The target was a bacterial DUF4258 domain-containing protein.

Target sequence: MTTTRYFDEQVLRKRPYLTIDLCLGVIAKPVRTEIRDDGRVRHLGTVTLPNEDRPRILRVVTLEDRTTIHNAFVDRTFREDAP

Starting minibinder: SEKELEKLVKKLAKKVAKLFKKLVKDYMKNGKSKKAAKRVRRKLLKVIKKIKRKYGKKVKRKVMRALEQQGIDVYELEESADSAQIIQEYINAQ

Computed backbone of the complex, before any changes:
């Protein structure tokens, strides 16, 4: 199983729009992957949130194993048509 | 020593957390504006950079881990294009 206590207890609580399935979708098919200076891995992907019709970039942070979900949040200022 | 390192990290994290809470209060006093949110981000990141310069990468990382346990994830503020969103989520979780 693939989430940290921090994700379960803090991240999901403060961000009701998140589901594990949204995060797994991004991890499976990210548009961008970056390694943070602490070894954790950032996966960026496009999602459509519940009750919204425009896509957002979801940033999913895993541990170094690239599978254990630690954090996630959306960038609500993303625009697909912006330069 | 490892014990001295842990004591330093705890002390620094406590100071940074106090600063962050003060900055959030100022953000709320300034009508939760985008400008005020950027000021929170700027001042917090400046302190983290100062810790890295003075004590090195290992101490900075440990301080950031300690802040995370208090619901303050510095990477979120650094990475987000919308500082106000991140700060509001912190406020709502308090």
């Amino acid at each position: 199983m693939t989430t940290t206590r921090y994700f379960d207890e803090q991240v999901l609580r403060k961000r009701p729009y998140l589901t594990i399935d949204l995060c797994l979708g991004v991890i499976a098919k990210p548009v961008r992957t970056e390694i943070r200076d602490d070894g954790r891995v950032r996966h960026l992907g496009t999602v459509t949130l519940p009750n919204e019709d425009r896509p957002r970039i979801l940033r999913v942070v895993t541990l170094e194993d690239r599978t254990t979900i630690h954090n996630a949040f959306v960038d609500r200022t993303f625009r697909e048509d912006a330069p | 020593s490892e014990k001295e390192l842990e004591k330093l990290v705890k002390k620094l994290a406590k100071k940074v957390a106090k600063l962050f809470k003060k900055l959030v209060k100022d953000y709320m006093k300034n009508g939760k504006s985008k400008k005020a949110a950027k000021r929170v981000r700027r001042k917090l990141l400046k302190v983290i950079k100062k810790i890295k310069r003075k004590y090195g990468k290992k101490v900075k990382r440990k301080v950031m881990r300690a802040l995370e346990q208090q619901g303050i994830d510095v990477y979120e503020l650094e990475e987000s294009a919308d500082s106000a969103q991140i700060i509001q989520e912190y406020i709502n979780a308090q």

All structures and outcomes below were computed, and none was measured experimentally.

The first mutant changed binder Arg65 to His, Gln69 to Glu, Asp82 to Leu and Gln85 to His. On the target, Arg65 had lain near like-charged Arg40, Gln69 had grazed Gln10, and Gln85 had hydrogen-bonded to the Val74 backbone. The mutant ranked far lower than the start. Leu82 and His85 met target Phe73, but binder Glu68 lost its packing against target Tyr6 and His70, which may have outweighed the gain.

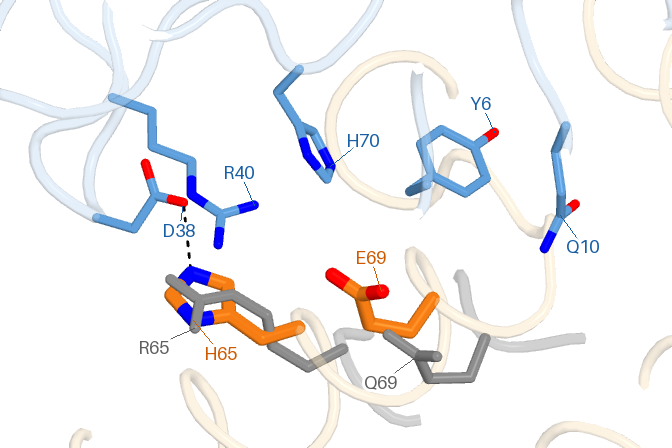
Arg65 to His and Gln69 to Glu, with old side chains gray, new ones orange, and target residues, including Gln10, Asp38 and Arg40, blue. Throughout, dashed lines are the polar contacts of just the one model drawn; the discussion ignores those that don't recur across predictions.

Glu68 to Met, Glu76 to Gln, Glu79 to Gln and Ile86 to Val came next. The glutamates had formed salt bridges with target Arg40, Lys14, Arg15 and Arg42, and the isoleucine had touched target Phe73. This combination was computed to be strongly unfavorable. The binder docked differently, suggesting that acidic side chains helped position it on this basic surface.

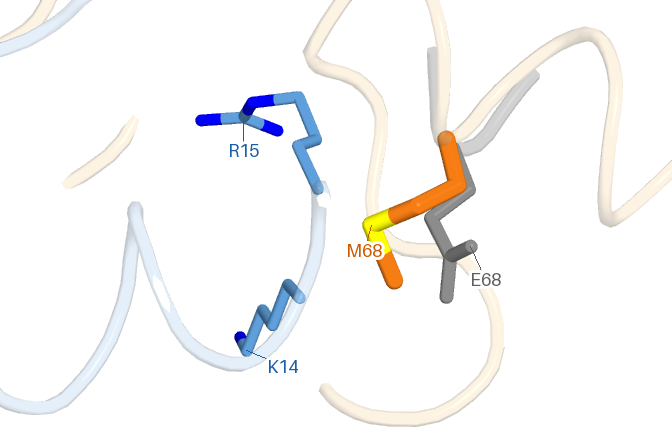
Glu68 to Met near target Lys14 and Arg15, with the old binder overlaid on the new pose.

Another mutant combined Arg65 to Glu, Asp73 to Tyr, Glu79 to Asp and Glu89 to Arg, at positions facing target Arg40, Asn71, Arg42 and Arg15, respectively. It was far inferior by the score. No reliable arrangement was predicted, so contacts could not explain the result.

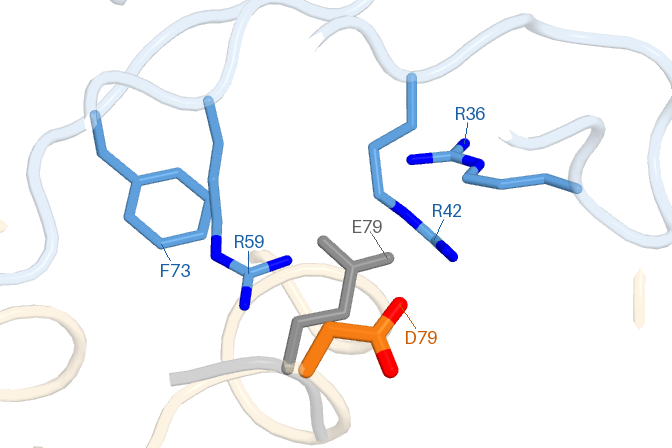
Glu79 to Asp near target Arg42 and Arg59, with the mutant overlaid on the earlier pose.

Gln69 to His and Glu79 to Met replaced a residue grazing target Gln10 and one salt-bridged to target Arg42. The pair ranked much lower. His69 reached target Tyr6, and Met79 lay against target Arg42 and Arg59, but packing probably could not replace charge pairing.

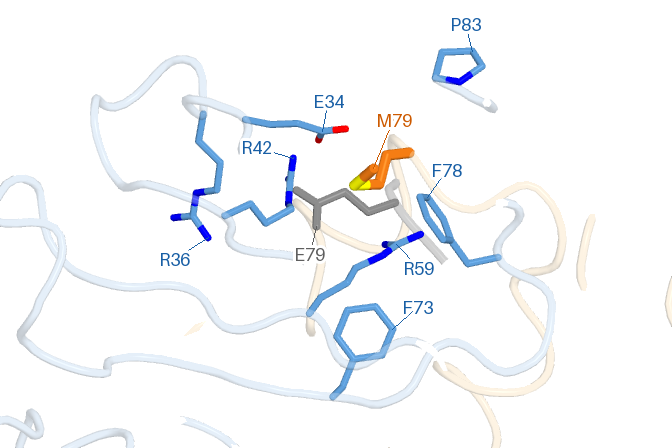
Glu79 to Met beside target Arg42, Arg59 and Phe73.

Ala81 to Gly was paired with Ala93 to Phe. The first alanine, in a loop, had brushed target Asp75 and Thr77, while the second, in helix 5, had made a backbone hydrogen bond to target Arg13. The mutant ranked higher and became the working design. Phe93 rested against target Gln10, Arg13 and Lys14, and binder Ser80 gained a backbone hydrogen bond with target Arg76. Aromatic packing on long side chains, a more flexible loop, or both may have helped.

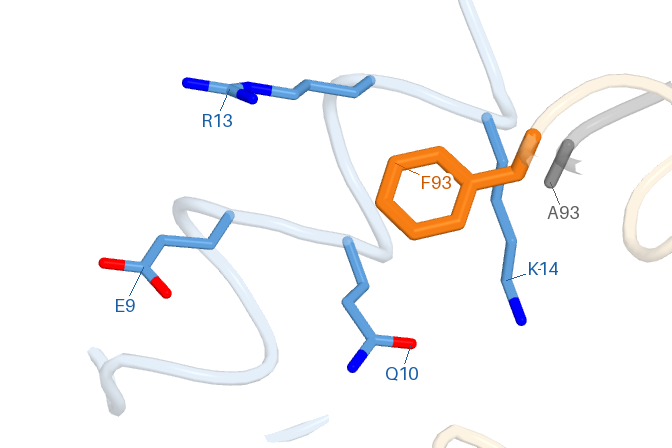
Ala93 to Phe beside target Gln10, Arg13 and Lys14.

Arg65 to Asp reversed the helix 3 charge near target Arg40. It was computed to be very unfavorable. Asp65 scarcely reached that arginine, and binder Lys60 and Tyr75 lost hold of target Asp37. Aspartate was perhaps too short to profit, and may have been repelled by target Asp38.

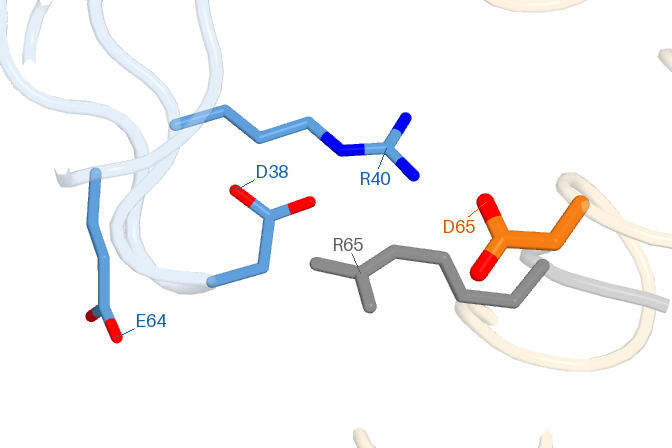
Arg65 to Asp near target Asp38 and Arg40.

Tyr75 to Glu, Gly81 to Asn, Gln85 to Thr and Ile86 to Val were made together. The helix 4 tyrosine had covered target Arg36, Asp37 and Asp38, while the others made only glancing contacts. The mutant was much inferior by the score. Glu75 paired with target Arg36, but the tyrosine's hydrogen bond to target Asp37 vanished and binder Glu76 lost target Lys14 and Asn71, probably a poor exchange.

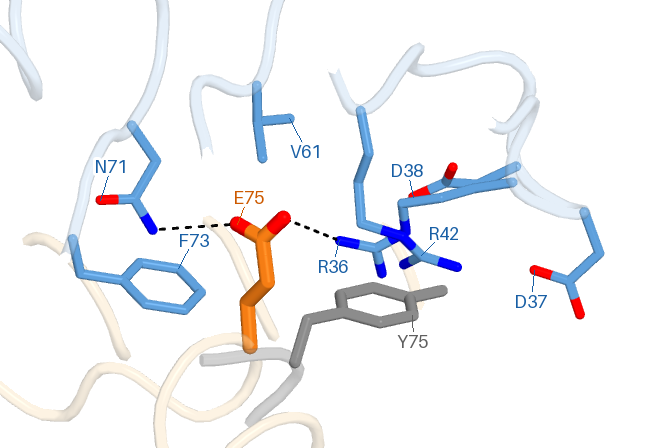
Tyr75 to Glu among target Arg36, Asp37, Asn71 and Phe73.

Gly81 to Leu altered the loop where it skimmed target Arg76 and Thr77. It ranked far lower. Leucine only brushed target Asp75, and contacts with target Asp37 were lost, suggesting that a bulkier, less flexible loop shifted the binder.

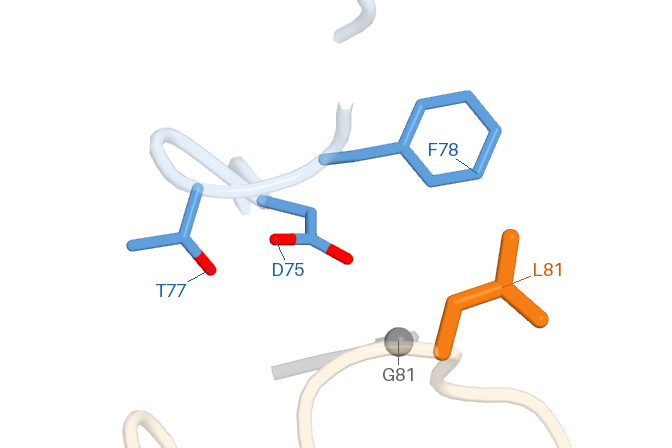
Gly81 to Leu near target Asp75 and Thr77.

Lys60 to Arg exchanged the helix 3 residue salt-bridged to target Asp37. The mutation was computed to be favorable and was carried forward. Arginine kept the same bridge, so the contacts did not explain the gain, although its broad guanidinium group may suit the carboxylate better.

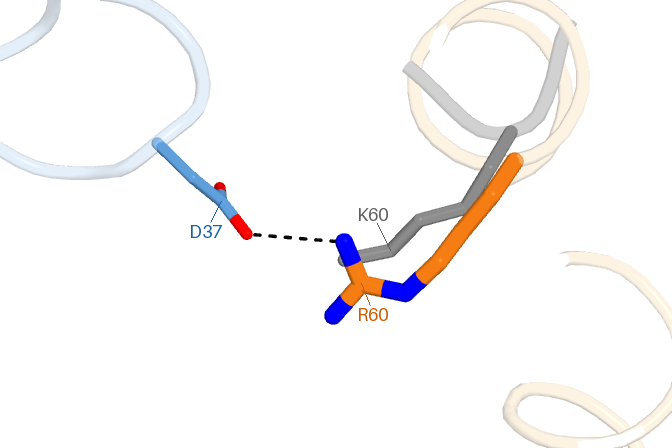
Lys60 to Arg beside target Asp37.

Lys46 to Ser, Lys52 to Glu, Arg61 to Ile and Gln85 to Glu followed. The helix 2 lysines had no persistent target contact, Arg61 lay against target Asp38, and Gln85 hydrogen-bonded to target Arg76. The mutant was superior by the score, and all four mutations entered the working design. Ile61 preserved the packing, and Glu85 formed a salt bridge with target Arg76, a plausible contributor that was not tested alone.

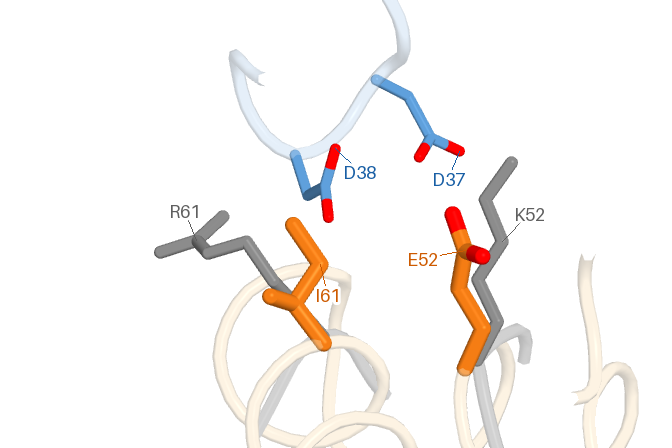
Arg61 to Ile and Lys52 to Glu, shown with target Asp37 and Asp38.

Tyr75 to Glu and Gly81 to Glu replaced the ring spanning target Arg36 through Asp38 and the glycine near target Arg76. The result was computed to be strongly unfavorable. Both glutamates found target arginines, but binder Glu79 lost its bridge to target Arg42, and binder Ser80 its backbone bond to target Arg76. The new pairs apparently displaced more useful interactions.

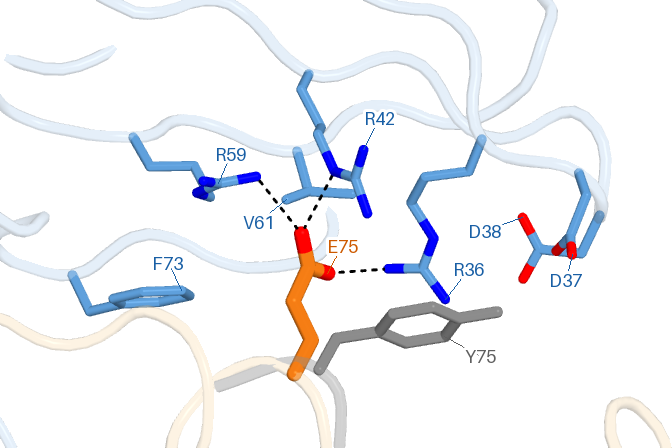
Tyr75 to Glu among target Arg36, Arg42 and Arg59.

Glu85 to Asp shortened the helix 5 side chain paired with target Arg76. It ranked lower. The salt bridge survived, leaving the cause unclear, though aspartate's shorter reach or lower helix propensity could have mattered.

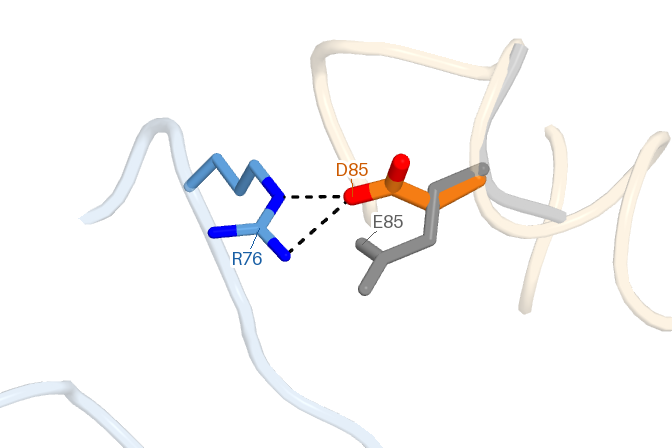
Glu85 to Asp beside target Arg76.

Glu68 to Arg was combined with Ser80 to Leu. The glutamate had engaged target Tyr6, Arg40 and His70, and the serine target Phe73 and Arg76. The mutant was far inferior by the score. It could not be placed reliably on the target, possibly because Arg68 repelled target Arg40.

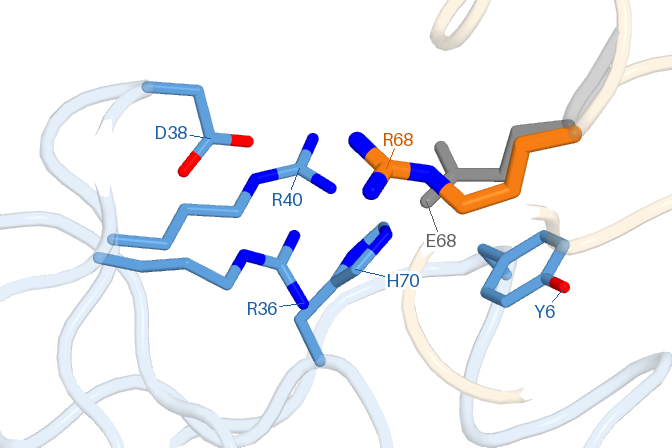
Glu68 to Arg near target Tyr6, Arg40 and His70, with the mutant overlaid on the earlier pose.

Tyr75 to Leu replaced the side chain that lay on target Arg36 and Asp38 and hydrogen-bonded to target Asp37. It was computed to be unfavorable. Leucine only grazed the surface, suggesting that hydrophobicity could not substitute for tyrosine's reach and hydroxyl group.

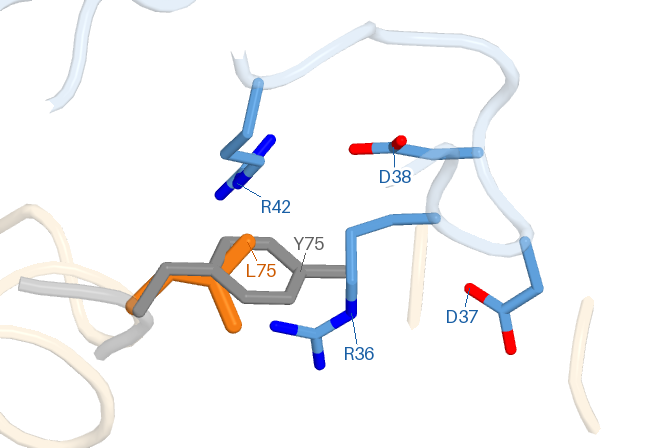
Tyr75 to Leu near target Arg36, Asp37 and Asp38.

Glu68 to Lys reversed the charge that paired with target Arg40 beside Tyr6 and His70. This mutant ranked much lower. The binder adopted another orientation, with Lys68 near the like-charged arginine. As a single mutation, it supported the inference that this position needed an acid.

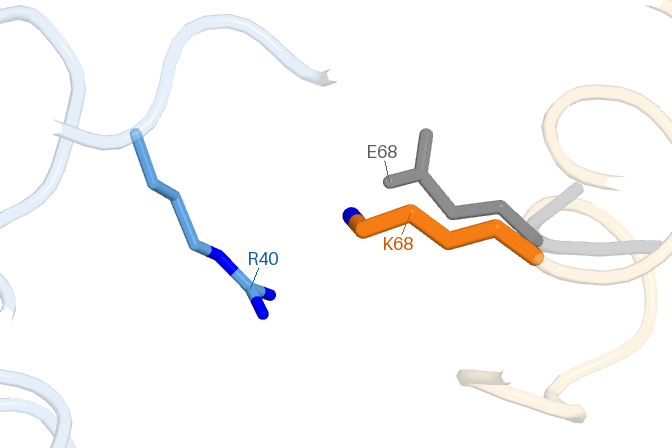
Glu68 to Lys near target Arg40, with the old binder overlaid on the new pose.

Lys57 to Ala, Arg65 to Ile, Asp82 to Ala and Glu89 to Lys were then combined. Lys57 and Asp82 had touched target Asp37 and Arg76, while Arg65 and Glu89 had bridged to target Asp38 and Arg15. The set was markedly inferior by the score. Lys89 reached target Tyr6 and Lys14, but both bridges disappeared, as did that from binder Glu76 to target Lys14, so poorer charge matching was a likely cause.

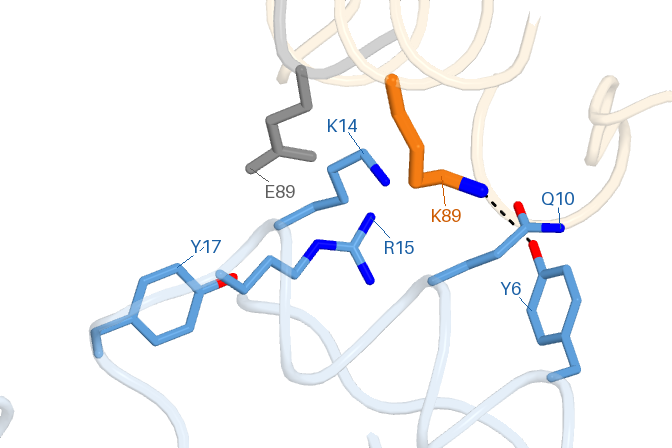
Glu89 to Lys among target Tyr6, Lys14 and Arg15.

Another mutant carried Gln69 to Met, Glu76 to Gln, Gly81 to Phe and Glu89 to Gly. Both glutamates had paired with target Arg15, and Glu76 also with target Lys14, while the other two residues made light contact. It was computed to be very unfavorable. Gln76 hydrogen-bonded to target Arg15 and Phe81 met target Thr77, probably too little to offset the missing charges.

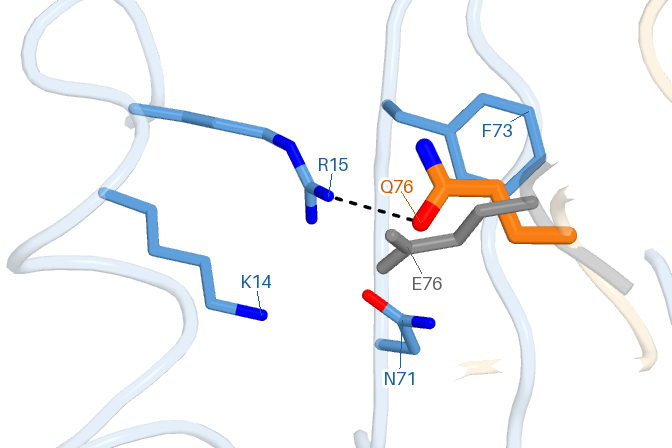
Glu76 to Gln among target Lys14, Arg15, Asn71 and Phe73.

Arg60 to Tyr and Tyr75 to Asp changed the salt-bridge and hydrogen-bond partners of target Asp37. The pair ranked far lower. Tyr60 made no lasting contact, Asp75 turned to target Arg42 and Phe73, and binder Glu76 lost target Lys14 and Asn71. Binder Lys57 took up the bridge to target Asp37, apparently without making up for these losses.

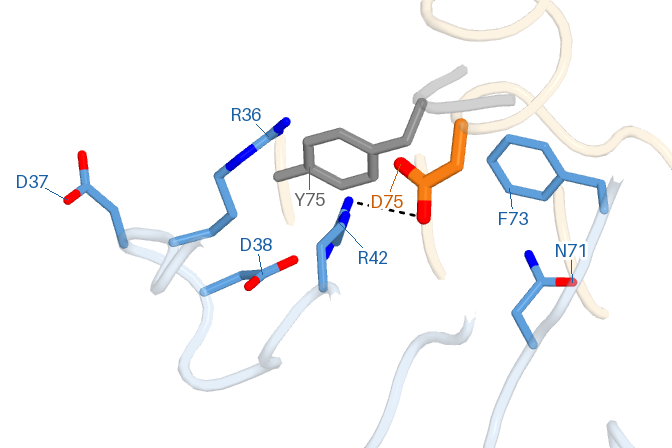
Tyr75 to Asp near target Asp37, Arg42 and Phe73.

The best design overall carried Lys46 to Ser, Lys52 to Glu, Lys60 to Arg, Arg61 to Ile, Ala81 to Gly, Gln85 to Glu and Ala93 to Phe. It ranked far higher than the start, and its interface was predicted with confidence.

Final sequence: SEKELEKLVKKLAKKVAKLFKKLVKDYMKNGKSKKAAKRVRRKLLSVIKKIERKYGKKVRIKVMRALEQQGIDVYELEESGDSAEIIQEYINFQ

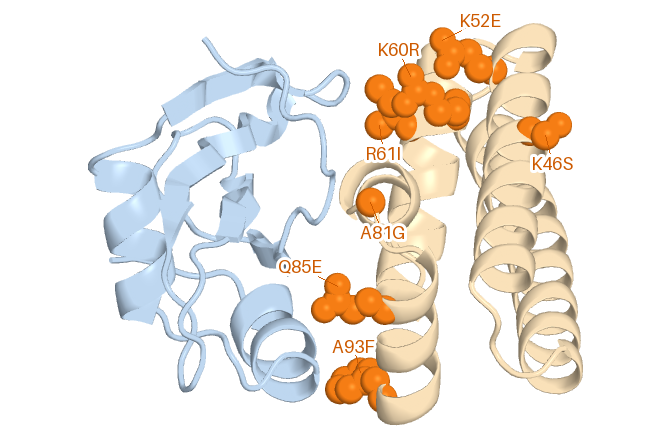
The final complex, with the target pale blue, the binder pale orange, and side chains differing from the start as orange spheres.

The predictions favored a binder that matched this target's charges locally, with Glu68 facing target Arg40, Glu76 and Glu89 at the target's Lys14 and Arg15 patch, Glu79 at target Arg42 and Arg59, and Glu85, in preference to aspartate, at target Arg76. Around the target's acidic Asp37 and Asp38 loop, they favored arginines at binder positions 60 and 65 and tyrosine at 75. Binder Gly81 and Phe93 were favored as a pair, offering a flexible loop and an aromatic contact with the target helix. The predictions disfavored mutants that neutralized or reversed the interface glutamates, replaced binder Arg65 or Tyr75, or put a large side chain at position 81, even when new salt bridges appeared.